# Reshaping a minibinder against a Streptomyces acyl carrier protein

Target sequence: MNDTTTTLDRLIAVVEALDPQLADADPDATYQALGLDSLTLTEISMRIESDFEVPVDDTEITEEFSLRSTARLVDDKLAHRTKEQ

Starting binder sequence: PRRVRRFLRRLSPKNRRRFERYFPSPEILELAEEFLEEIEDEGMSEETVMRVLIRSLFRDYPEAWLRALAR

Here is the predicted structure of the unmutated complex.
């Protein structure tokens, strides 16, 4: 619960830097509904790789994702990385 | 940076702002010029070229990439 909310808050800061209008976006709306283009999805993926130190391929985050589902993907990757150590 | 100037004329206003965010200084603009020289020989879309530029900056100069987003 707290982990997903914290990850979501950090993602909102990332997307605000990429497109300020996304700061007020519904975290459950799809990226397609928010009007994001493919370059923004690439930028989100790269920022996640940098900030959370987990690998994200460009094809993993699609237009059908939302900020919340992206945060869950990140939490999943962090959980798997920690257990492998 | 002659390739950068030509490329910028083709960009949408949104992508021009995106380019200027990632390549804001003369030193970083020279990197873009070098990246564009490596790419120029294809009929790639502006979005594809932008993706390559941004990924190249991230892979080669991640600190400059992160500073671009902080601004």
């Amino acid at each position: 619960m707290n982990d997903t909310t914290t990850t979501l808050d950090r993602l909102i800061a990332v997307v605000e830097a990429l497109d300020p209008q996304l700061a007020d976006a519904d975290p459950d709306a799809t990226y397609q509904a928010l009007g994001l283009d493919s370059l923004t999805l690439t930028e989100i993926s790269m920022r996640i790789e940098s900030d959370f130190e987990v690998p994200v391929d460009d094809t993993e985050i699609t237009e059908e994702f939302s900020l919340r589902s992206t945060a869950r993907l990140v939490d999943d990757k962090l959980a798997h990385r920690t257990k492998e150590q | 940076p002659r390739r950068v100037r030509r490329f910028l004329r083709r960009l949408s206003p949104k992508n021009r702002r995106r380019f200027e965010r990632y390549f804001p200084s003369p030193e970083i603009l020279e990197l873009a010029e070098e990246f564009l020289e490596e790419i120029e020989d294809e009929g790639m879309s502006e979005e594809t070229v932008m993706r390559v530029l941004i990924r190249s900056l991230f892979r080669d100069y991640p600190e400059a990439w992160l500073r671009a987003l902080a601004r």

The target is an acyl carrier protein from Streptomyces, and the binder is a helical protein of 71 residues. The site follows a target helix on which hydrophobic Leu39 and Met46 lie among the acidic side chains of Asp37, Glu43, Glu49 and Asp58. The binder meets it with helices 2, 4 and 5.

All structures here are computed models, and all binding outcomes are predictions drawn from them, not measurements. Each mutant is made from the best binder so far, called the incumbent, and its substitutions carry forward only if it takes the incumbent's place.

## Glu47→Phe/Phe58→Tyr

On binder helix 4, Glu47 rests against target Leu39, and Phe58 against target Met46 and Ser50. Compared with the starting design, Glu47→Phe/Phe58→Tyr produces roughly equivalent predicted binding. Tyr58 keeps the same partners, while Phe47 only grazes target Ser38 and Leu39, so neither seems to add much.

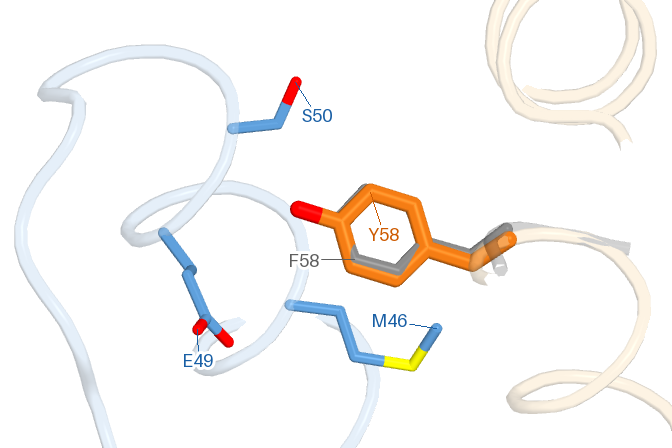
Phe58→Tyr, with the old side chain gray, the new one orange, and target Met46, Glu49 and Ser50 blue. Dashes in these pictures mark polar contacts in a single prediction; the text follows the consensus of the predictions, so the two can differ.

## Arg21→Tyr

Arg21, on binder helix 2, hydrogen-bonds to the backbone of target Ala17. After Arg21→Tyr, the binder is predicted to show near parity in affinity with the incumbent. The tyrosine finds no lasting partner, which suggests that the bond is dispensable.

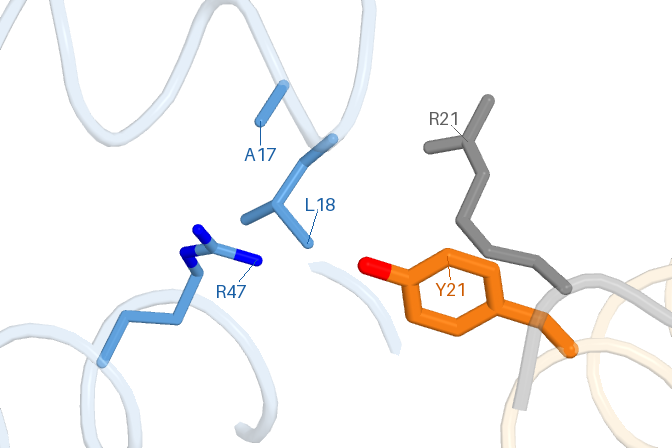
Arg21→Tyr with target Ala17, Leu18 and Arg47.

## Glu47→Lys/Phe58→Asp

This mutant reverses the charge beside target Leu39 and replaces the ring over target Met46 and Ser50 with an acid. With both in place, predicted binding falls sharply. The model finds no reliable arrangement of the complex. A short carboxylate plausibly suits neither the target's Met46 nor its nearby Glu49, although Lys47 may share the blame.

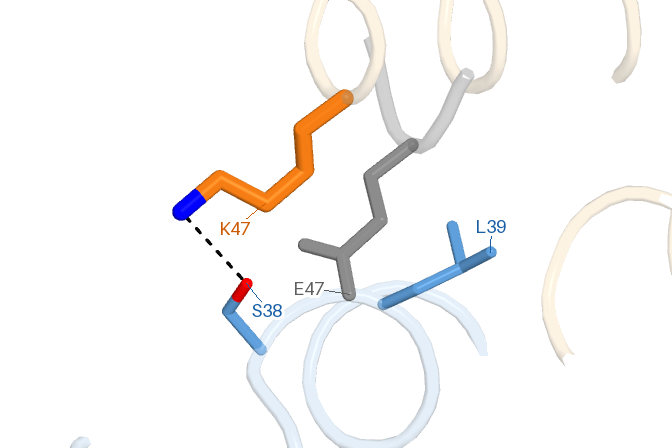
Glu47→Lys with target Ser38 and Leu39.

## Arg18→Gln/Glu47→Asp

Arg18, on binder helix 2, forms salt bridges with target Asp37 and Glu43 and a hydrogen bond with Thr40. Like binder Glu47, it also leans on target Leu39. Where Arg18→Gln/Glu47→Asp is made, computed affinity drops steeply, and the binder's placement becomes uncertain. Neutral glutamine cannot form those salt bridges, a likely cause, though the pair does not isolate it.

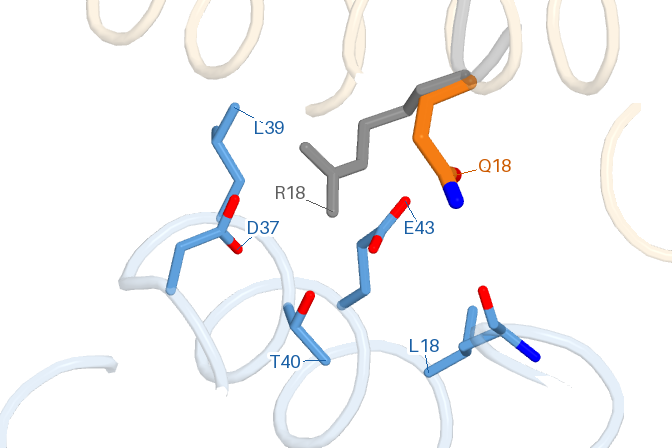
Arg18→Gln, overlaid on the incumbent's pose, with target Asp37, Leu39, Thr40 and Glu43.

## Phe58→Lys

Binder Phe58 covers target Met46 and Ser50. Against the incumbent, Phe58→Lys produces tighter predicted binding and is carried forward. Lysine still touches Met46 and adds a salt bridge to target Glu49. Its flexible hydrocarbon stem and charged tip appear to suit this border between nonpolar and acidic surface.

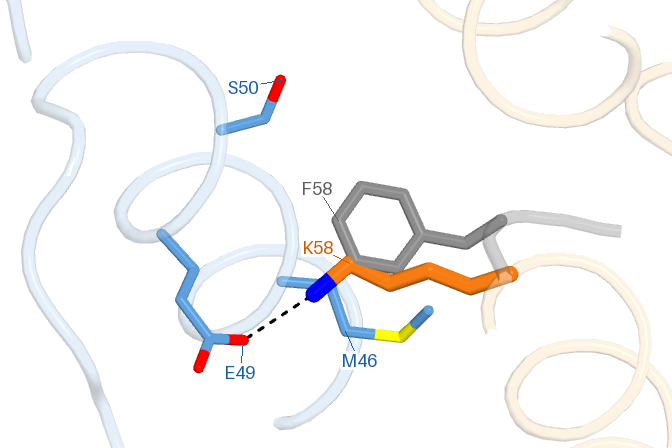
Phe58→Lys with target Met46, Glu49 and Ser50.

## Ile54→Met

Ile54, on binder helix 4, touches only target Met46. After Ile54→Met, the binder shows a predicted gain in affinity and becomes the incumbent. Methionine reaches target Thr42 and Glu43 as well as Met46, so the longer, unbranched chain probably fits the helix surface better. Nearby, binder Arg55 gains a hydrogen bond to the backbone of target Val56, and binder Trp65 trades packing against target Ser50 for a hydrogen bond.

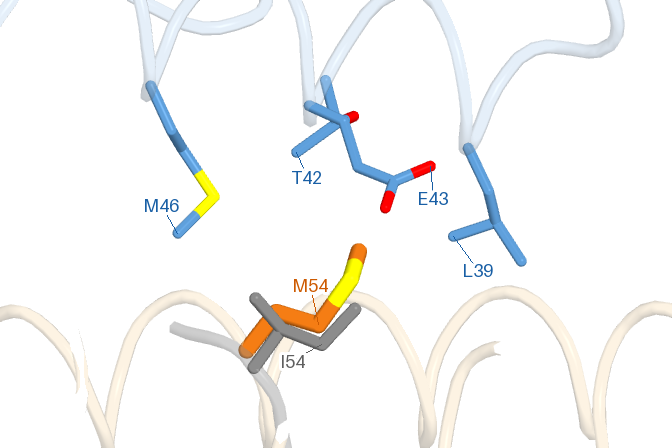
Ile54→Met with target Leu39, Thr42, Glu43 and Met46.

## Glu47→Tyr

Binder Glu47 now hydrogen-bonds to target Ser38 besides touching Leu39. With Glu47→Tyr in place, modeled binding stays about level. Tyrosine keeps the Leu39 contact and gives up the hydrogen bond, apparently at little net cost.

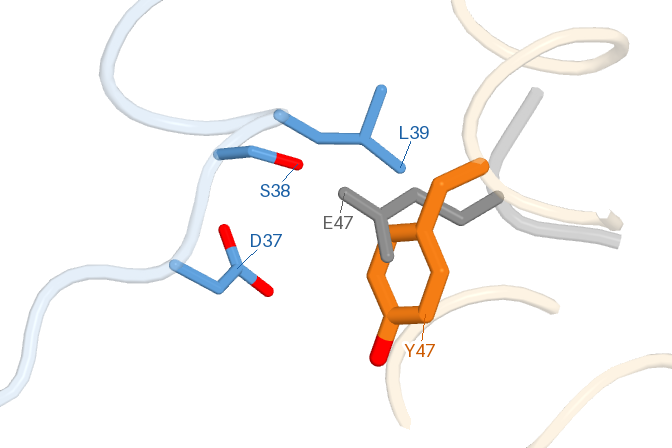
Glu47→Tyr with target Asp37, Ser38 and Leu39.

## Lys58→Met

Binder Lys58 lies along target Met46 and pairs with Glu49. Where Lys58→Met is made, predicted affinity is essentially preserved, so lysine stays. Methionine contacts both partners without a charge. Lysine's advantage over phenylalanine may therefore owe as much to a long, flexible shape as to the salt bridge.

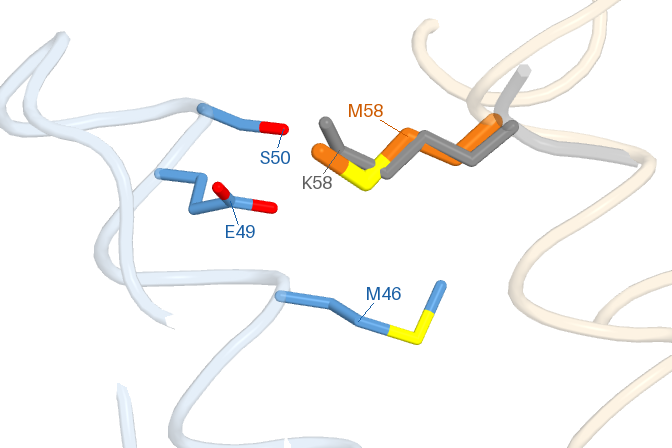
Lys58→Met with target Met46, Glu49 and Ser50.

## Asn15→Asp/Trp65→Tyr

Asn15, on binder helix 2, brushes target Leu39. Trp65, on binder helix 5, sits against target Met46 and hydrogen-bonds to Ser50. Together, Asn15→Asp/Trp65→Tyr produces tighter computed binding, and both substitutions are kept.

Tyr65 retains the Met46 contact and hydrogen-bonds to that residue's backbone. Asp15 lands near target Asp37, a pairing of like charges that is normally unfavorable. The tyrosine offers the easier explanation, but neither substitution can be credited alone.

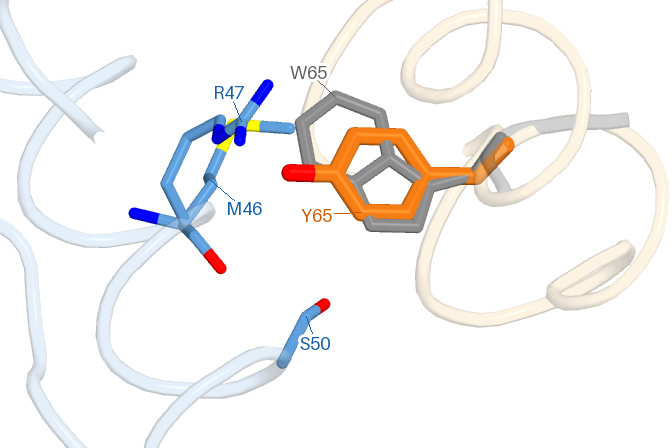
Trp65→Tyr with target Met46, Arg47 and Ser50.

## Leu31→Ile/Arg67→Glu

Neither Leu31, on binder helix 3, nor Arg67, on helix 5, makes sustained contact with the target. After Leu31→Ile/Arg67→Glu, expected affinity is about equal to the incumbent's. The new residues also stay off the interface, which probably explains the result.

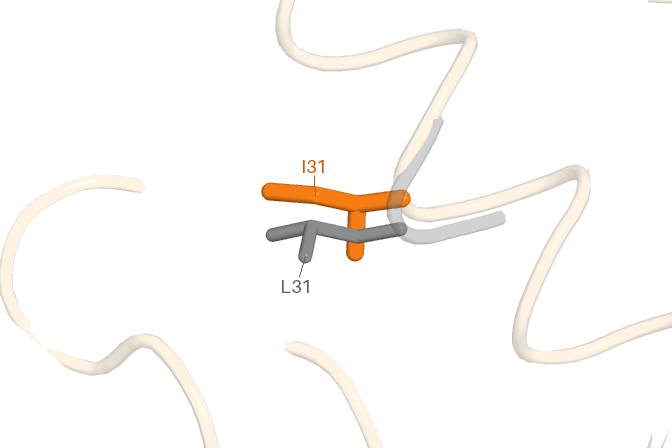
Leu31→Ile, with no target residue near enough to draw.

## Leu69→Glu

Leu69, on binder helix 5, rests against target Arg47. With Leu69→Glu in place, predicted binding falls a long way, and no dependable complex emerges. An acid beside an arginine looks attractive, but target Asp51 is also close. In this incumbent, the added charge may cost more than it returns.

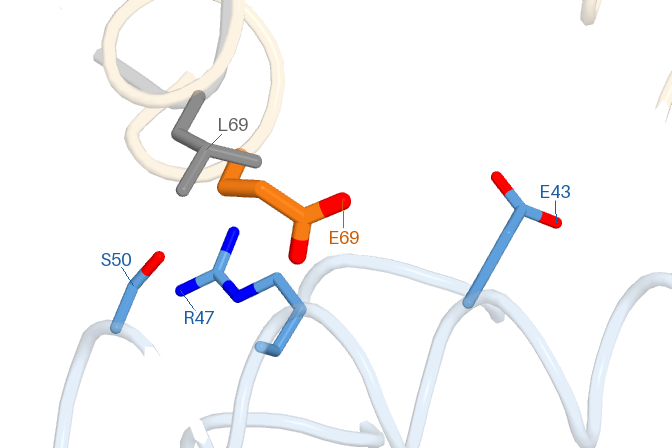
Leu69→Glu, overlaid on the incumbent's pose, with target Glu43, Arg47 and Ser50.

## Arg18→Glu

Binder Arg18 bridges target Asp37 and Glu43. Where Arg18→Glu is made, modeled affinity plunges, leaving no well-defined binding mode. This single substitution shows that the position matters in its own right, most likely because attraction to the two acids turns into repulsion.

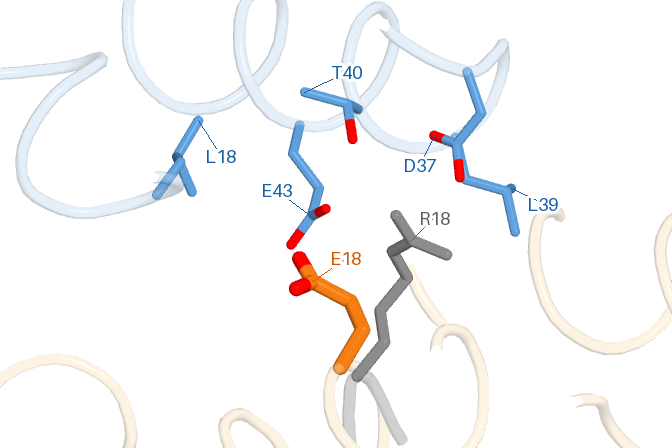
Arg18→Glu, overlaid on the incumbent's pose, with target Asp37, Leu39, Thr40 and Glu43.

## Leu29→Arg/Glu47→Thr/Leu69→Glu

Leu29, on binder helix 3, has no regular target partner. Binder Glu47 touches target Ser38 and Leu39, and binder Leu69 touches target Arg47. The triple substitution produces tighter predicted binding, and this mutant becomes the incumbent.

Arg29 remains off the interface, and Thr47 keeps the Leu39 contact. Glu69 lies against target Arg47, hydrogen-bonds to it through its own backbone, and also bonds to target Ser50, despite the nearby negative charge of Asp51. Elsewhere, binder Tyr22 gains contact with target Met46, while binder Arg21 comes close to the similarly charged target Arg47.

Leu69→Glu is thus damaging alone yet acceptable in this company. One possibility is that the other two substitutions offset its negative charge, which could matter against an acidic target. Their separate contributions are unknown.

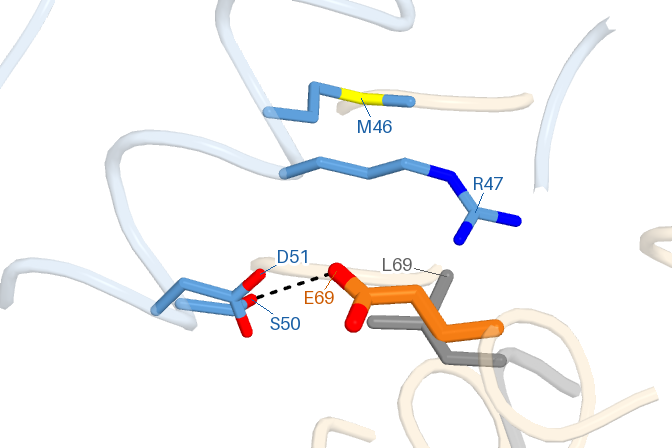
Leu69→Glu with target Met46, Arg47, Ser50 and Asp51.

## Tyr65→Phe

In the present incumbent, binder Tyr65 simply leans on target Met46. After Tyr65→Phe, the binder shows a large predicted loss in affinity and cannot be placed with confidence. Only a hydroxyl is removed, so that group seems important. Its role is unexplained by the contacts, since this incumbent lacks the earlier bond to the Met46 backbone.

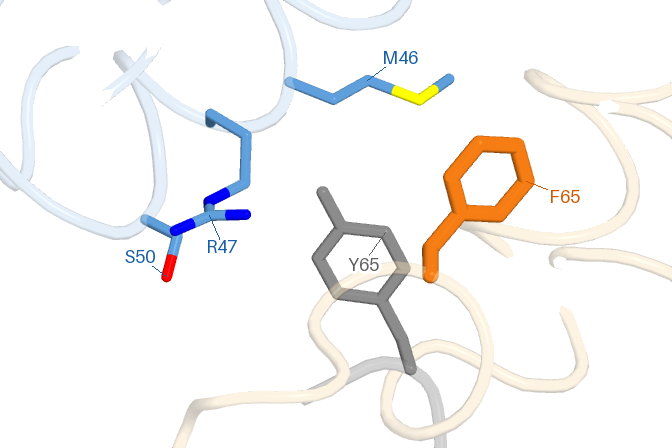
Tyr65→Phe with target Met46, Arg47 and Ser50.

## Arg18→Gln/Lys58→Glu

Binder Arg18 pairs with target Asp37 and Glu43, and binder Lys58 with target Glu49. With Arg18→Gln/Lys58→Glu in place, computed binding falls heavily, and the complex is poorly defined. Removing two positive charges and setting an acid near Glu49 probably spoils the electrostatic match, though the effects cannot be separated.

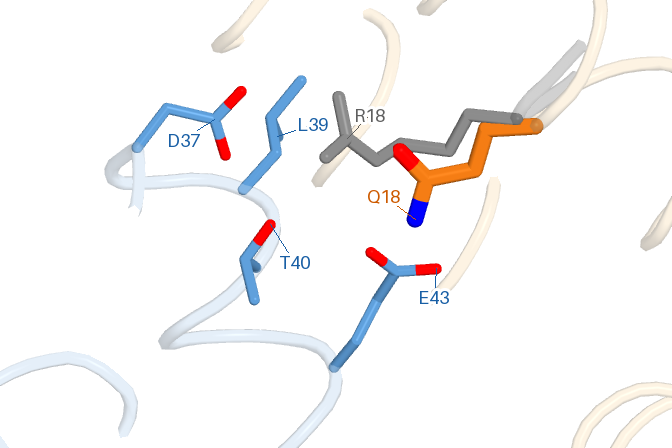
Arg18→Gln, overlaid on the incumbent's pose, with target Asp37, Leu39, Thr40 and Glu43.

## Tyr65→His

Here the binder's tyrosine against target Met46 gives way to a smaller, polar ring. Where Tyr65→His is made, predicted affinity drops far below the incumbent's, with no trustworthy geometry to inspect. Since tryptophan served earlier and phenylalanine does not, the position may need both a large ring and a hydrogen-bonding group.

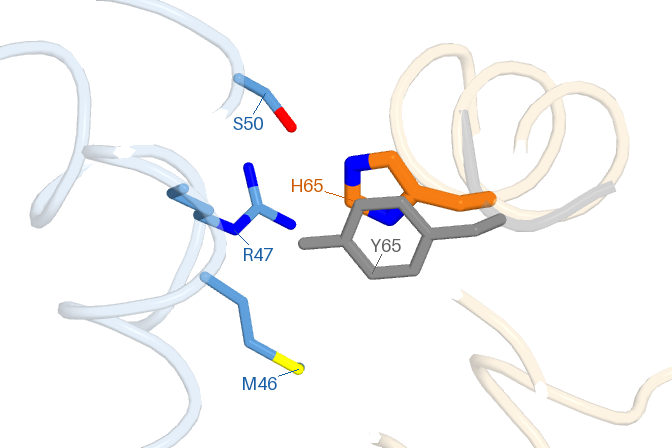
Tyr65→His, overlaid on the incumbent's pose, with target Met46, Arg47 and Ser50.

## Met54→Ile/Lys58→Phe

Binder Met54 spans target Thr42, Glu43 and Met46, while binder Lys58 meets target Met46 and Glu49. Restoring both starting residues produces much looser predicted binding.

Ile54 reaches only Met46, and Phe58 touches Met46 and Glu49 without a salt bridge. Binder Arg55 gains packing against target Asp58, but binder Tyr22 and Arg51 lose contact with target Met46 and Leu39 respectively, and binder Glu69 loses its backbone bond to target Arg47. The two flexible side chains seem to help seat the wider interface.

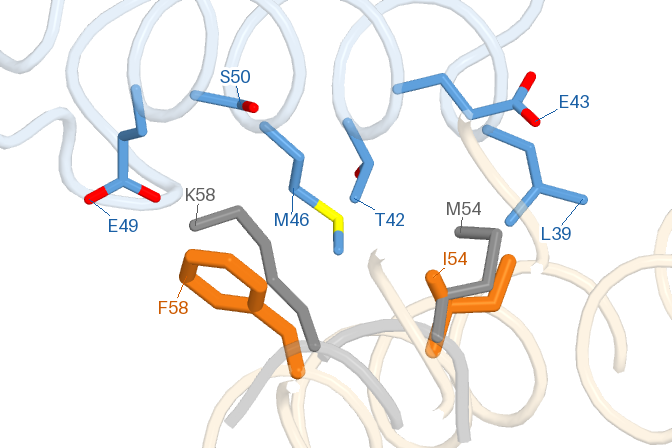
Met54→Ile/Lys58→Phe with target Thr42, Glu43, Met46 and Glu49.

## Asp15→Trp

Binder Asp15 sits near the like charge of target Asp37. After Asp15→Trp, the binder is expected to show a severe loss in affinity, and its position is unresolved. The bulky ring may crowd the neighboring salt bridges, although no modeled contact confirms this. Removing an apparent repulsion does not guarantee a gain.

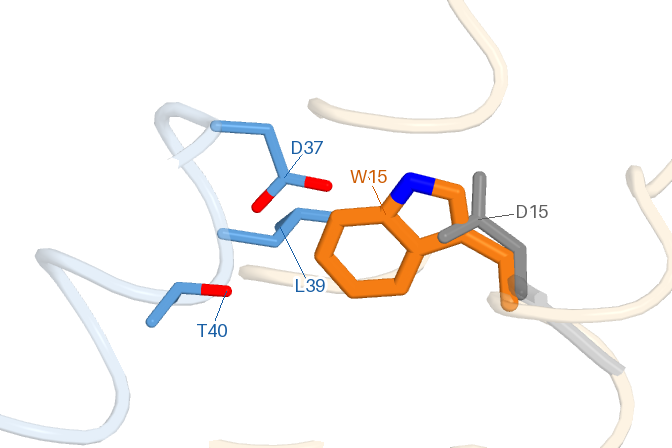
Asp15→Trp, overlaid on the incumbent's pose, with target Asp37, Leu39 and Thr40.

## Tyr22→Arg/Arg51→Ser/Tyr65→Leu

Binder Tyr22 hydrogen-bonds to target Glu43 and, like binder Tyr65, touches target Met46. Binder Arg51 bonds to target Ser38 and Thr42 and lies against Leu39 and Asp58. With all three substitutions in place, predicted binding falls drastically, and no convincing complex forms. Lost packing and hydrogen bonds are plausible causes, but the sensitivity of position 65 alone could account for it.

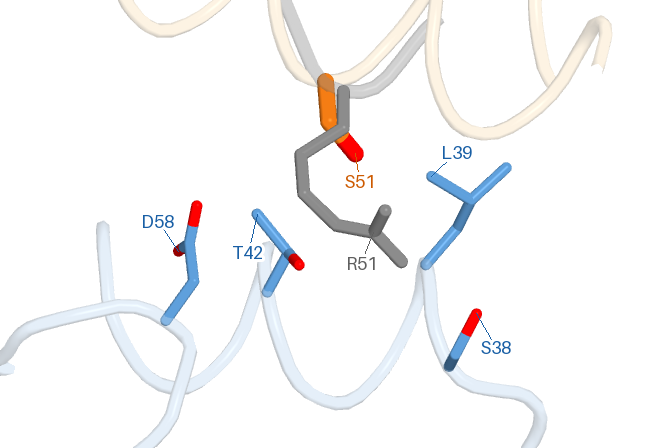
Arg51→Ser, overlaid on the incumbent's pose, with target Ser38, Leu39, Thr42 and Asp58.

## The resulting binder

The best design carries Asn15→Asp/Leu29→Arg/Glu47→Thr/Ile54→Met/Phe58→Lys/Trp65→Tyr/Leu69→Glu. It is predicted to bind far better than the starting design, and its interface is modeled with confidence.

Final sequence: PRRVRRFLRRLSPKDRRRFERYFPSPEIRELAEEFLEEIEDEGMSETTVMRVLMRSLKRDYPEAYLRAEAR

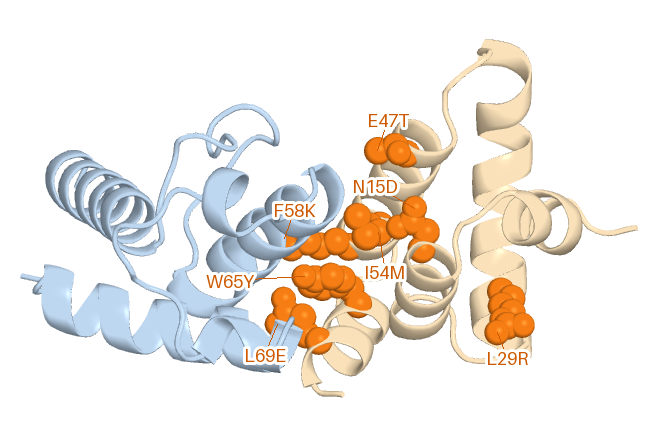
The final complex, with the target pale blue, the binder pale orange, and side chains that differ from the start as orange spheres.

## What this target wants from a binder

The predictions favor a binder that covers target Leu39 and Met46 and meets the surrounding acids with positive charge. On binder helix 2, that means arginine at 18, reaching target Asp37 and Glu43. On helix 4, it means long, flexible side chains: methionine at 54, and lysine or methionine at 58. On helix 5, tyrosine is favored at 65. Binder Lys14, Tyr22, Met50, Arg51 and Arg55 also line the modeled interface, although none is tested alone.

Binder positions 21, 31, 47 and 67 tolerate some change, while glutamate at 69 is favored only alongside Arg29 and Thr47. The predictions argue against glutamate at 18, phenylalanine or histidine at 65, tryptophan at 15, and a joint return to Ile54 and Phe58. Glutamine at 18 and acids at 58 also look unfavorable, though that evidence comes only from combined substitutions.